Engineer: What is the target?

Analyst: It is an outer membrane efflux protein from Oceanococcus atlanticus, possibly just one domain of it. The binder is a nanobody.

Engineer: The target sequence is: MADRRAALLNELEQAHAMAEEAAHEIALYEGALIPRTRESLSAARAEYGSGSGSFLDVLLAEQVLLKAELELERSRADYDIAIAQLQRWSGSPLPEPTQSLRNSE

The starting nanobody is: QVQLQESGGGLVQPGGSLRLSCIASGRTSSITAMGWFRQVPGKERTFVSGIIWRSGDTYYVNSVKGRFTISRDRAKNTVYLQMNSLKPEDTAVYYCAAFNLLEDKSYWGQGTQVTVSS

Folding the sequences together gives this model.
């Protein structure tokens, strides 16, 4: 009983930490990195059109955006996994400890 | 592992037209851009035209703008280069290239000769 309760609480704590980390990464990518990278790609396209840039410069800027988009999707998946774990925990009854410990969620 | 198969080169008179094709096979879902480059003996391979696979955005070296058109057929994993108003200066071996921008990999065809001569 006590060992299983401690394991479940540790599992919950780890899922909360995962969700917080993933949410922070999502905010960084959505709010800063992706917009900044899109501006860079737009600038590379404009430089190409004006004759001051190369096709390879456009490919490099596109690469940076694609890699950032991939990392954002990984962070979204991590968030979804953490939320599913929290939902699974909330659907499973905890072993009943003494009454004084019951409501720590 | 992407394999490229080029076709459509040949001998043509100045002012003539040719259409190059490049069929990609293998792990084609990894291709993010394709393009055409050309090489004159003794010189470095130079950019001719490129296309971003997802967006369809096209790019051309200035010397071919208005004469050459790059296009893609996504269902056939094929890129085309329609070459009109050909000049002797366009004489070169034309190479198809495919780029996997996520893995920093490029793949190249064997080349097809285009000769513009009277």
């Amino acid at each position: 009983m006590a060992d299983r309760r401690a394991a479940l609480l540790n599992e919950l704590e780890q899922a909360h930490a995962m969700a917080e980390e993933a949410a922070h990464e999502i905010a960084l990518y959505e709010g800063a990195l992706i917009p900044r990278t899109r501006e860079s790609l737009s600038a590379a396209r404009a430089e190409y059109g004006s004759g001051s840039g190369s096709f390879l410069d456009v490919l490099l800027a596109e690469q940076v955006l694609l890699k950032a988009e991939l990392e954002l999707e990984r962070s979204r998946a991590d968030y979804d996994i953490a939320i599913a774990q929290l939902q699974r925990w909330s659907g499973s009854p905890l072993p009943e400890p003494t009454q004084s410990l019951r409501n720590s969620e | 592992q992407v394999q490229l198969q080029e076709s459509g080169g040949g001998l043509v008179q100045p002012g003539g037209s040719l259409r190059l094709s490049c069929i990609a096979s293998g792990r084609t879902s990894s291709i993010t851009a394709m393009g055409w480059f050309r090489q004159v003996p003794g010189k470095e391979r130079t950019f001719v035209s490129g296309i971003i696979w997802r967006s369809g955005d096209t790019y051309y070296v200035n010397s071919v703008k208005g004469r050459f058109t790059i296009s893609r057929d996504r269902a056939k994993n094929t890129v085309y280069l329609q070459m009109n108003s050909l000049k002797p200066e366009d004489t070169a071996v034309y190479y198809c290239a495919a780029f996997n921008l996520l893995e920093d990999k490029s793949y190249w065809g064997q080349g097809t000769q285009v000769t513009v001569s009277s």

Where does it sit?

Analyst: On a helical surface running from the target's R45 to L70, where greasy residues such as F55, L59 and L66 lie among charged ones such as E62, K67 and E69. Numbering is sequential along each chain, with no antibody scheme. All structures and outcomes here are computed predictions, unchecked by experiment.

Engineer: Each step mutates the best design so far and is compared with it. How does Y59F, in CDR2, change predicted binding?

Analyst: It boosts it. Removing the hydroxyl leaves a ring that still rests on the target's Y48, F55 and V58 and now also meets R45. The binder's R54, already paired with target E69, adds a salt bridge to E62 and contact with L66, while binder I52 reaches E62. The less polar ring probably lets the loop settle better. Y59F carries forward.

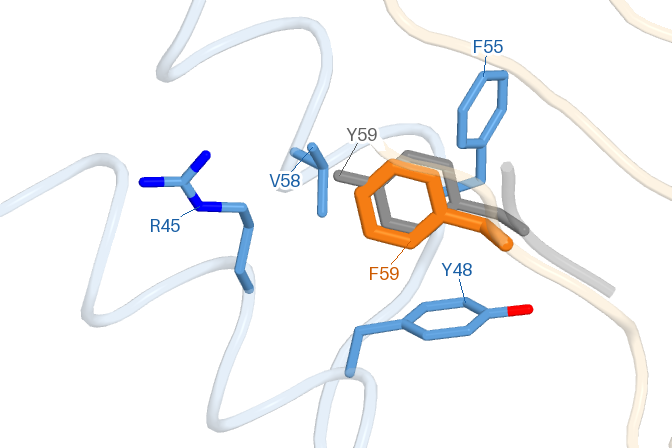
Y59F beside target R45, Y48, F55 and V58, with the old side chain gray, the new one orange and target residues blue. Each close-up shows one of several predicted models, with close polar atoms joined by dashes; the text follows the consensus of the predictions, so the two can differ.

Engineer: Would R54N in CDR2 with D104R in CDR3 lose grip in the model?

Analyst: Yes, its predicted grip loosens greatly, and no reliable placement emerges. Binder R54 loses the charge that pairs with target E62 and E69. Binder D104, which bonds to target Q63 and K67, turns positive and may repel that lysine. Either mutation could be responsible.

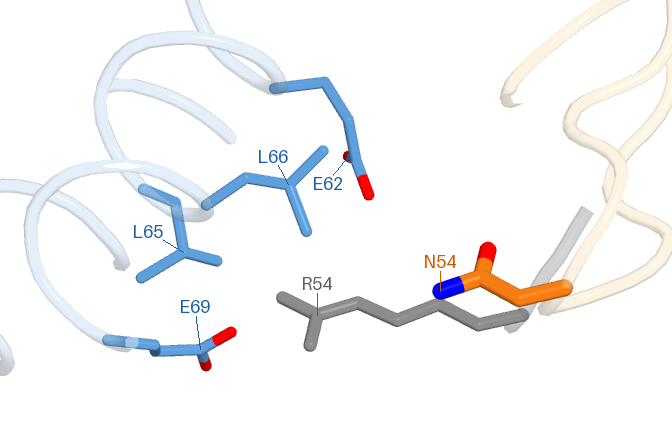
R54N with target E62, L65, L66 and E69.

Engineer: Would T32N in CDR1 with T58I in CDR2 be worth keeping?

Analyst: Yes, predicted binding improves, so both carry forward. Binder position 32 touches target L66 before and after, and binder position 58 has no lasting contact either way. The contacts don't explain the gain, and neither mutation can be credited alone.

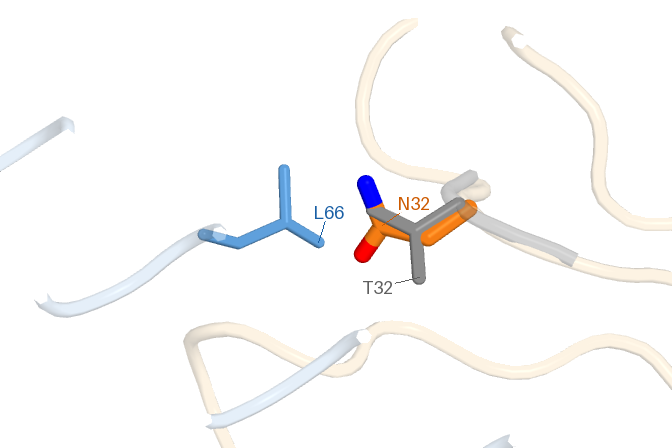
T32N with target L66.

Engineer: Does N32R with D104L hurt or help?

Analyst: It hurts predicted binding badly. Binder R32 still touches target L66, but leucine at 104 only leans on target Q63, losing the hydrogen bond there and the salt bridge to K67. The binder's R54 and L101 leave L66, though its L102 gains target L70. The lost polar bonds are a plausible cause, but N32R may contribute.

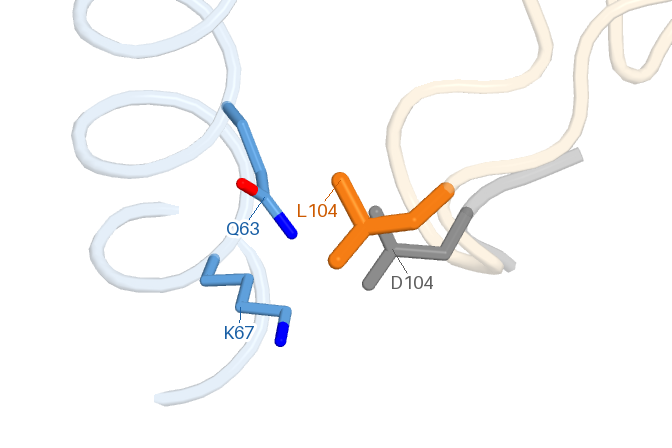
D104L with target Q63 and K67.

Engineer: Briefly, F99P in CDR3 and binding?

Analyst: The prediction is that it impairs it. Proline still meets target L59, as do binder A33 and I52 now. However, binder L101 loses side-chain contact with target E62 and Q63, and binder N32 moves from L66 to Q63. A small, rigid residue seems to shift how the loops sit.

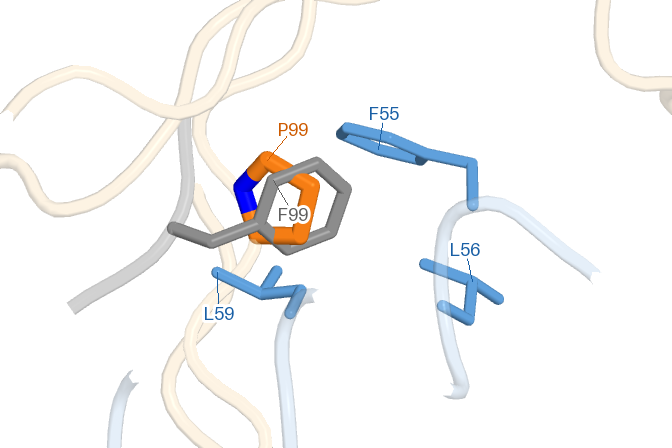
F99P with target F55, L56 and L59, the old binder laid onto the new pose.

Engineer: What does R54S alone do to binding?

Analyst: It sharply erodes predicted binding. Arginine bridges target E62 and E69 and lies against L66. Short, neutral serine manages only a hydrogen bond to E62, apparently a poor substitute on this acidic patch.

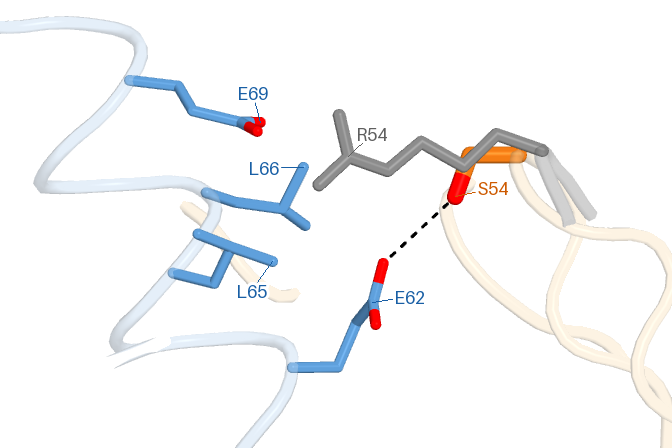
R54S with target E62, L65, L66 and E69.

Engineer: Would an R54H variant lose grip?

Analyst: Yes, its modelled grip loosens. Histidine also hydrogen-bonds to target E62, but the salt bridges and L66 contact go. Shorter than arginine and mostly uncharged, it probably cannot serve both glutamates.

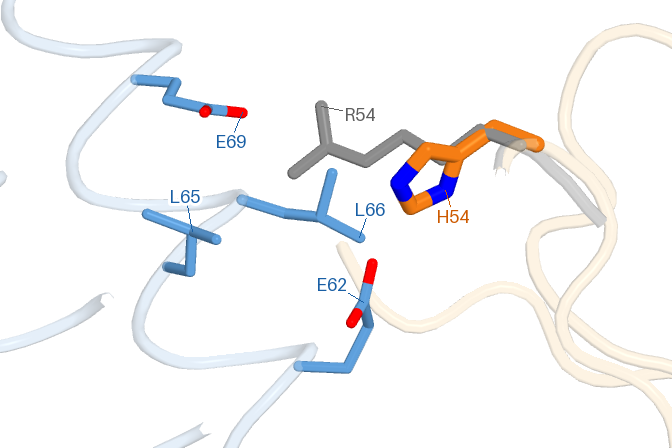
R54H with target E62, L65, L66 and E69.

Engineer: Would R54K be worth adopting?

Analyst: No, predicted binding declines. Lysine keeps the positive charge yet holds no lasting contact with the target. This suggests that arginine's reach and broad guanidinium group matter as well as its charge.

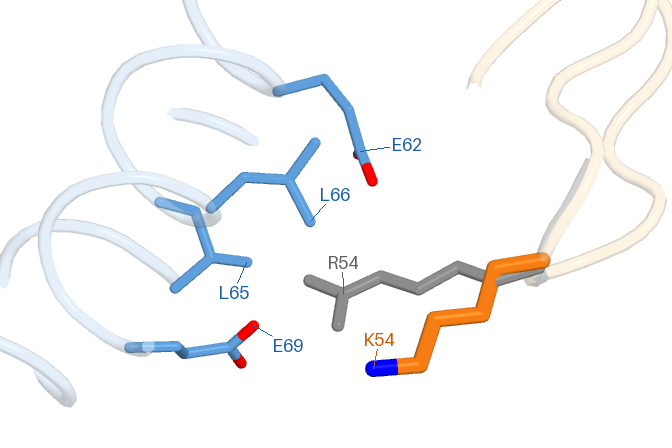
R54K with target E62, L65, L66 and E69.

Engineer: Does F99G with D104S help or hurt?

Analyst: It hurts predicted binding severely, leaving the nanobody's position uncertain. Glycine removes the ring covering target L59, and serine removes the charge facing target K67. CDR3 may also become floppier, but the two effects can't be separated.

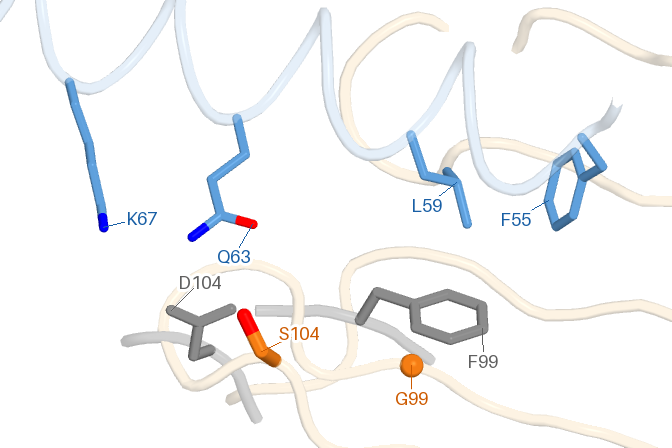
D104S and F99G with target F55, L59, Q63 and K67.

Engineer: And F59L in the binder?

Analyst: It impairs predicted binding. Leucine keeps the target's Y48, F55 and V58 but loses R45. Binder F37 and F99 newly touch target F55, without making up the difference. A broad, flat ring seems to cover this patch better.

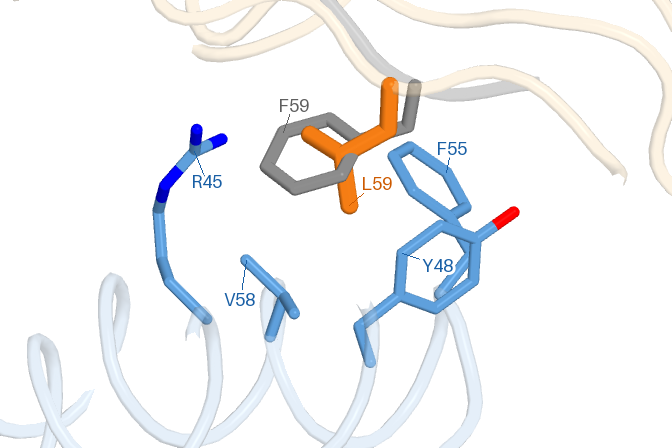
F59L with target R45, Y48, F55 and V58.

Engineer: How does R54Y with F59V change binding?

Analyst: It erodes it heavily in the prediction, with no dependable docking arrangement. Tyrosine cannot form salt bridges with target E62 and E69, and valine offers much less surface to target Y48 and F55. Both losses could count.

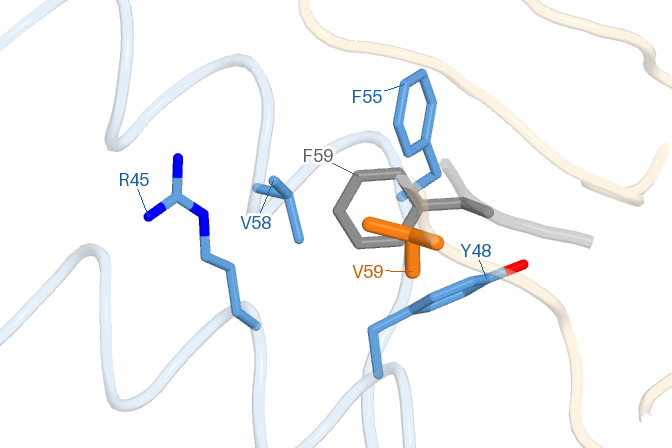
F59V with target R45, Y48, F55 and V58.

Engineer: Would I51F in CDR2 with L101T in CDR3 loosen the grip?

Analyst: Yes, the predicted grip is far weaker. Binder position 51 only grazes target F55 either way. Threonine at 101 keeps its contact and backbone hydrogen bond with target Q63 but gives up L59, E62 and L66. Salt bridges from binder R54 to E62 and binder D104 to K67 also vanish. I suspect the lost leucine, though I51F isn't tested separately.

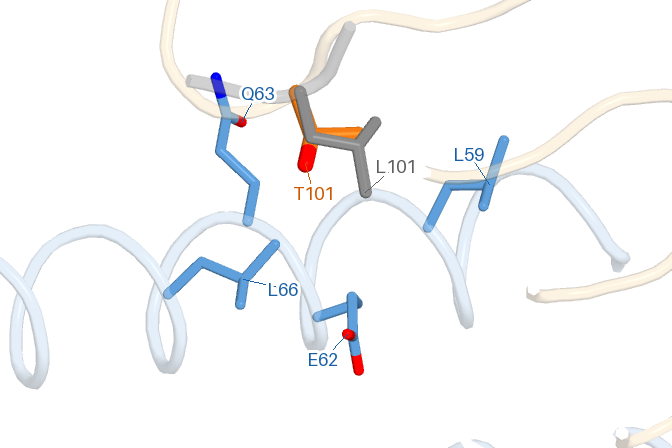
L101T with target L59, E62, Q63 and L66.

Engineer: Would I52P, in CDR2, be worth keeping?

Analyst: No, computed binding drops steeply. Isoleucine lies across target F55, V58 and E62, whereas proline meets F55 and L59. Binder R54 loses E62 and L66 and approaches the like charge of target R38. New contacts, from binder S55 to target R45 and binder A33 to target L59, don't compensate. Proline probably reshapes the loop that aims the arginine.

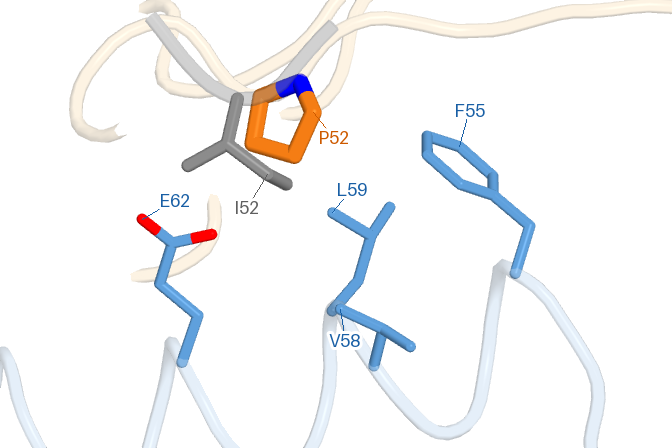
I52P with target F55, V58, L59 and E62.

Engineer: Does R54I with L101V hurt or help?

Analyst: It hurts greatly in the model, which finds no convincing fit. Isoleucine has no charge for target E62 and E69, and valine may be too short to span target L59 to L66. The blame can't be divided.

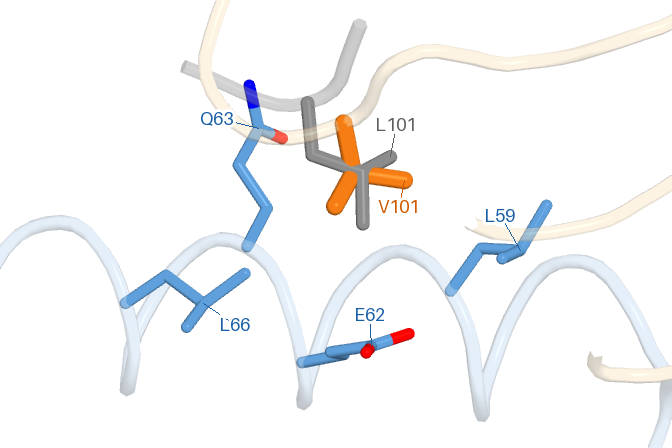
L101V with target L59, E62, Q63 and L66.

Engineer: Briefly, L101S on its own?

Analyst: It strongly impairs predicted binding. Serine touches target Q63 but loses L59, E62 and L66, and its backbone bond moves from Q63 to K67. Binder L102 leaves L66 and K67, and binder D104 loses its bond to Q63, although binder A33 and I52 gain target L59. Leucine's greasy bulk appears to anchor CDR3.

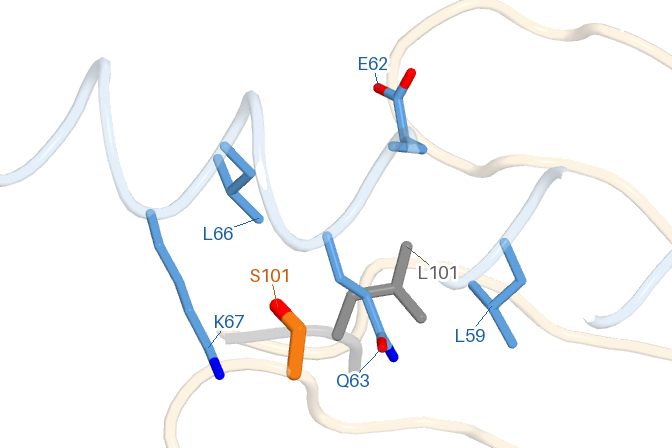
L101S with target L59, E62, Q63, L66 and K67.

Engineer: What does R54T with F59Y do to binding?

Analyst: It erodes predicted binding. Threonine keeps none of arginine's contacts. Restoring tyrosine retains target Y48, F55 and V58 but drops R45, undoing the first step. Both mutations plausibly contribute.

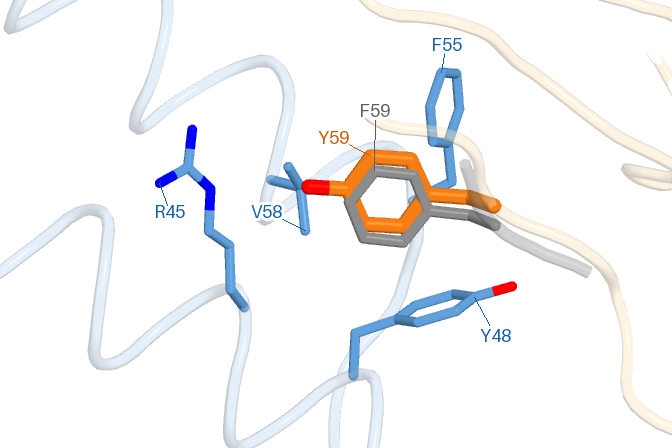
F59Y with target R45, Y48, F55 and V58.

Engineer: Would R54M lose grip?

Analyst: Yes, its expected grip loosens greatly. Methionine is long but neutral, and it holds neither the target's glutamates nor L66. Length alone seems insufficient, though the contacts don't explain why the losses at this position vary in size.

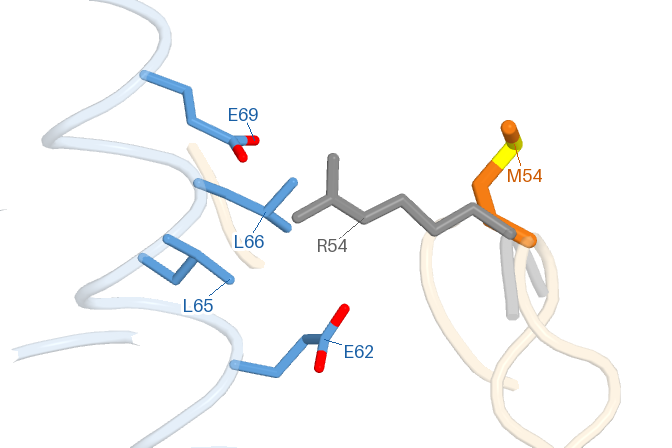
R54M with target E62, L65, L66 and E69.

Engineer: Would G50W in CDR2 with L102D in CDR3 be worth adopting?

Analyst: No, predicted binding declines sharply, and the complex can't be modelled with confidence. Binder G50 just brushes target F55, where tryptophan may crowd the interface. Aspartate puts a charge where binder L102 rests on target L66 and K67. Either could be disruptive.

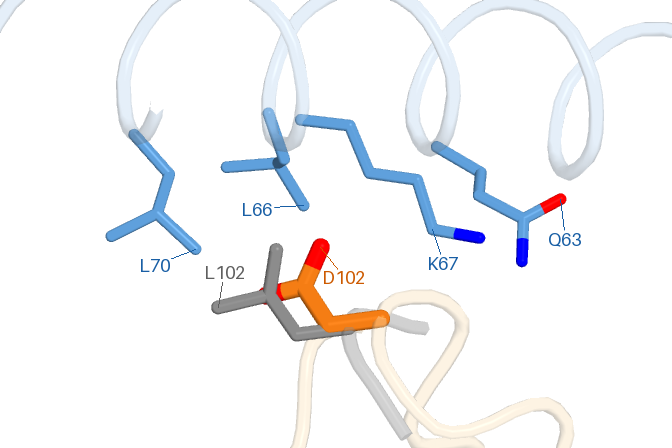
L102D with target Q63, L66, K67 and L70, the variant laid onto the earlier design's pose.

Engineer: Which design comes out best overall?

Analyst: The one carrying T32N, T58I and Y59F. Its predicted binding is far better than the start's, with moderate confidence in the interface. Its sequence is: QVQLQESGGGLVQPGGSLRLSCIASGRTSSINAMGWFRQVPGKERTFVSGIIWRSGDIFYVNSVKGRFTISRDRAKNTVYLQMNSLKPEDTAVYYCAAFNLLEDKSYWGQGTQVTVSS

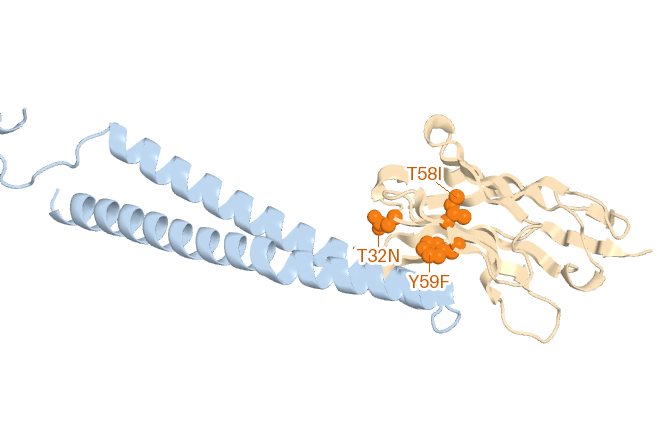
The whole final complex, with the target pale blue, the binder pale orange and side chains that differ from the start as orange spheres.

Engineer: So what does this target want from a binder?

Analyst: The predictions favor greasy side chains along the helical face, with matched charges beside them. In CDR2, that means phenylalanine at 59 against target R45, Y48, F55 and V58, isoleucine at 52, and arginine at 54 bridging target E62 and E69. In CDR3, they favor phenylalanine at 99 over target L59 and leucine at 101 reaching from L59 to L66.

Binder L102, against target L66 and K67, and binder D104, bonding to Q63 and K67, look worth preserving, though they change only in paired mutations. N32 and I58 are likewise supported only as a pair. The binder's D57 salt bridge to target R45, F47 against target Y48 and F55, and backbone bonds from Y60 and V61 to target Y48 complete the interface but go untested.

The predictions argue against replacing binder R54, even with lysine, putting proline at 52 or 99, shrinking the side chains at 59 or 101, and probably removing the negative charge at 104.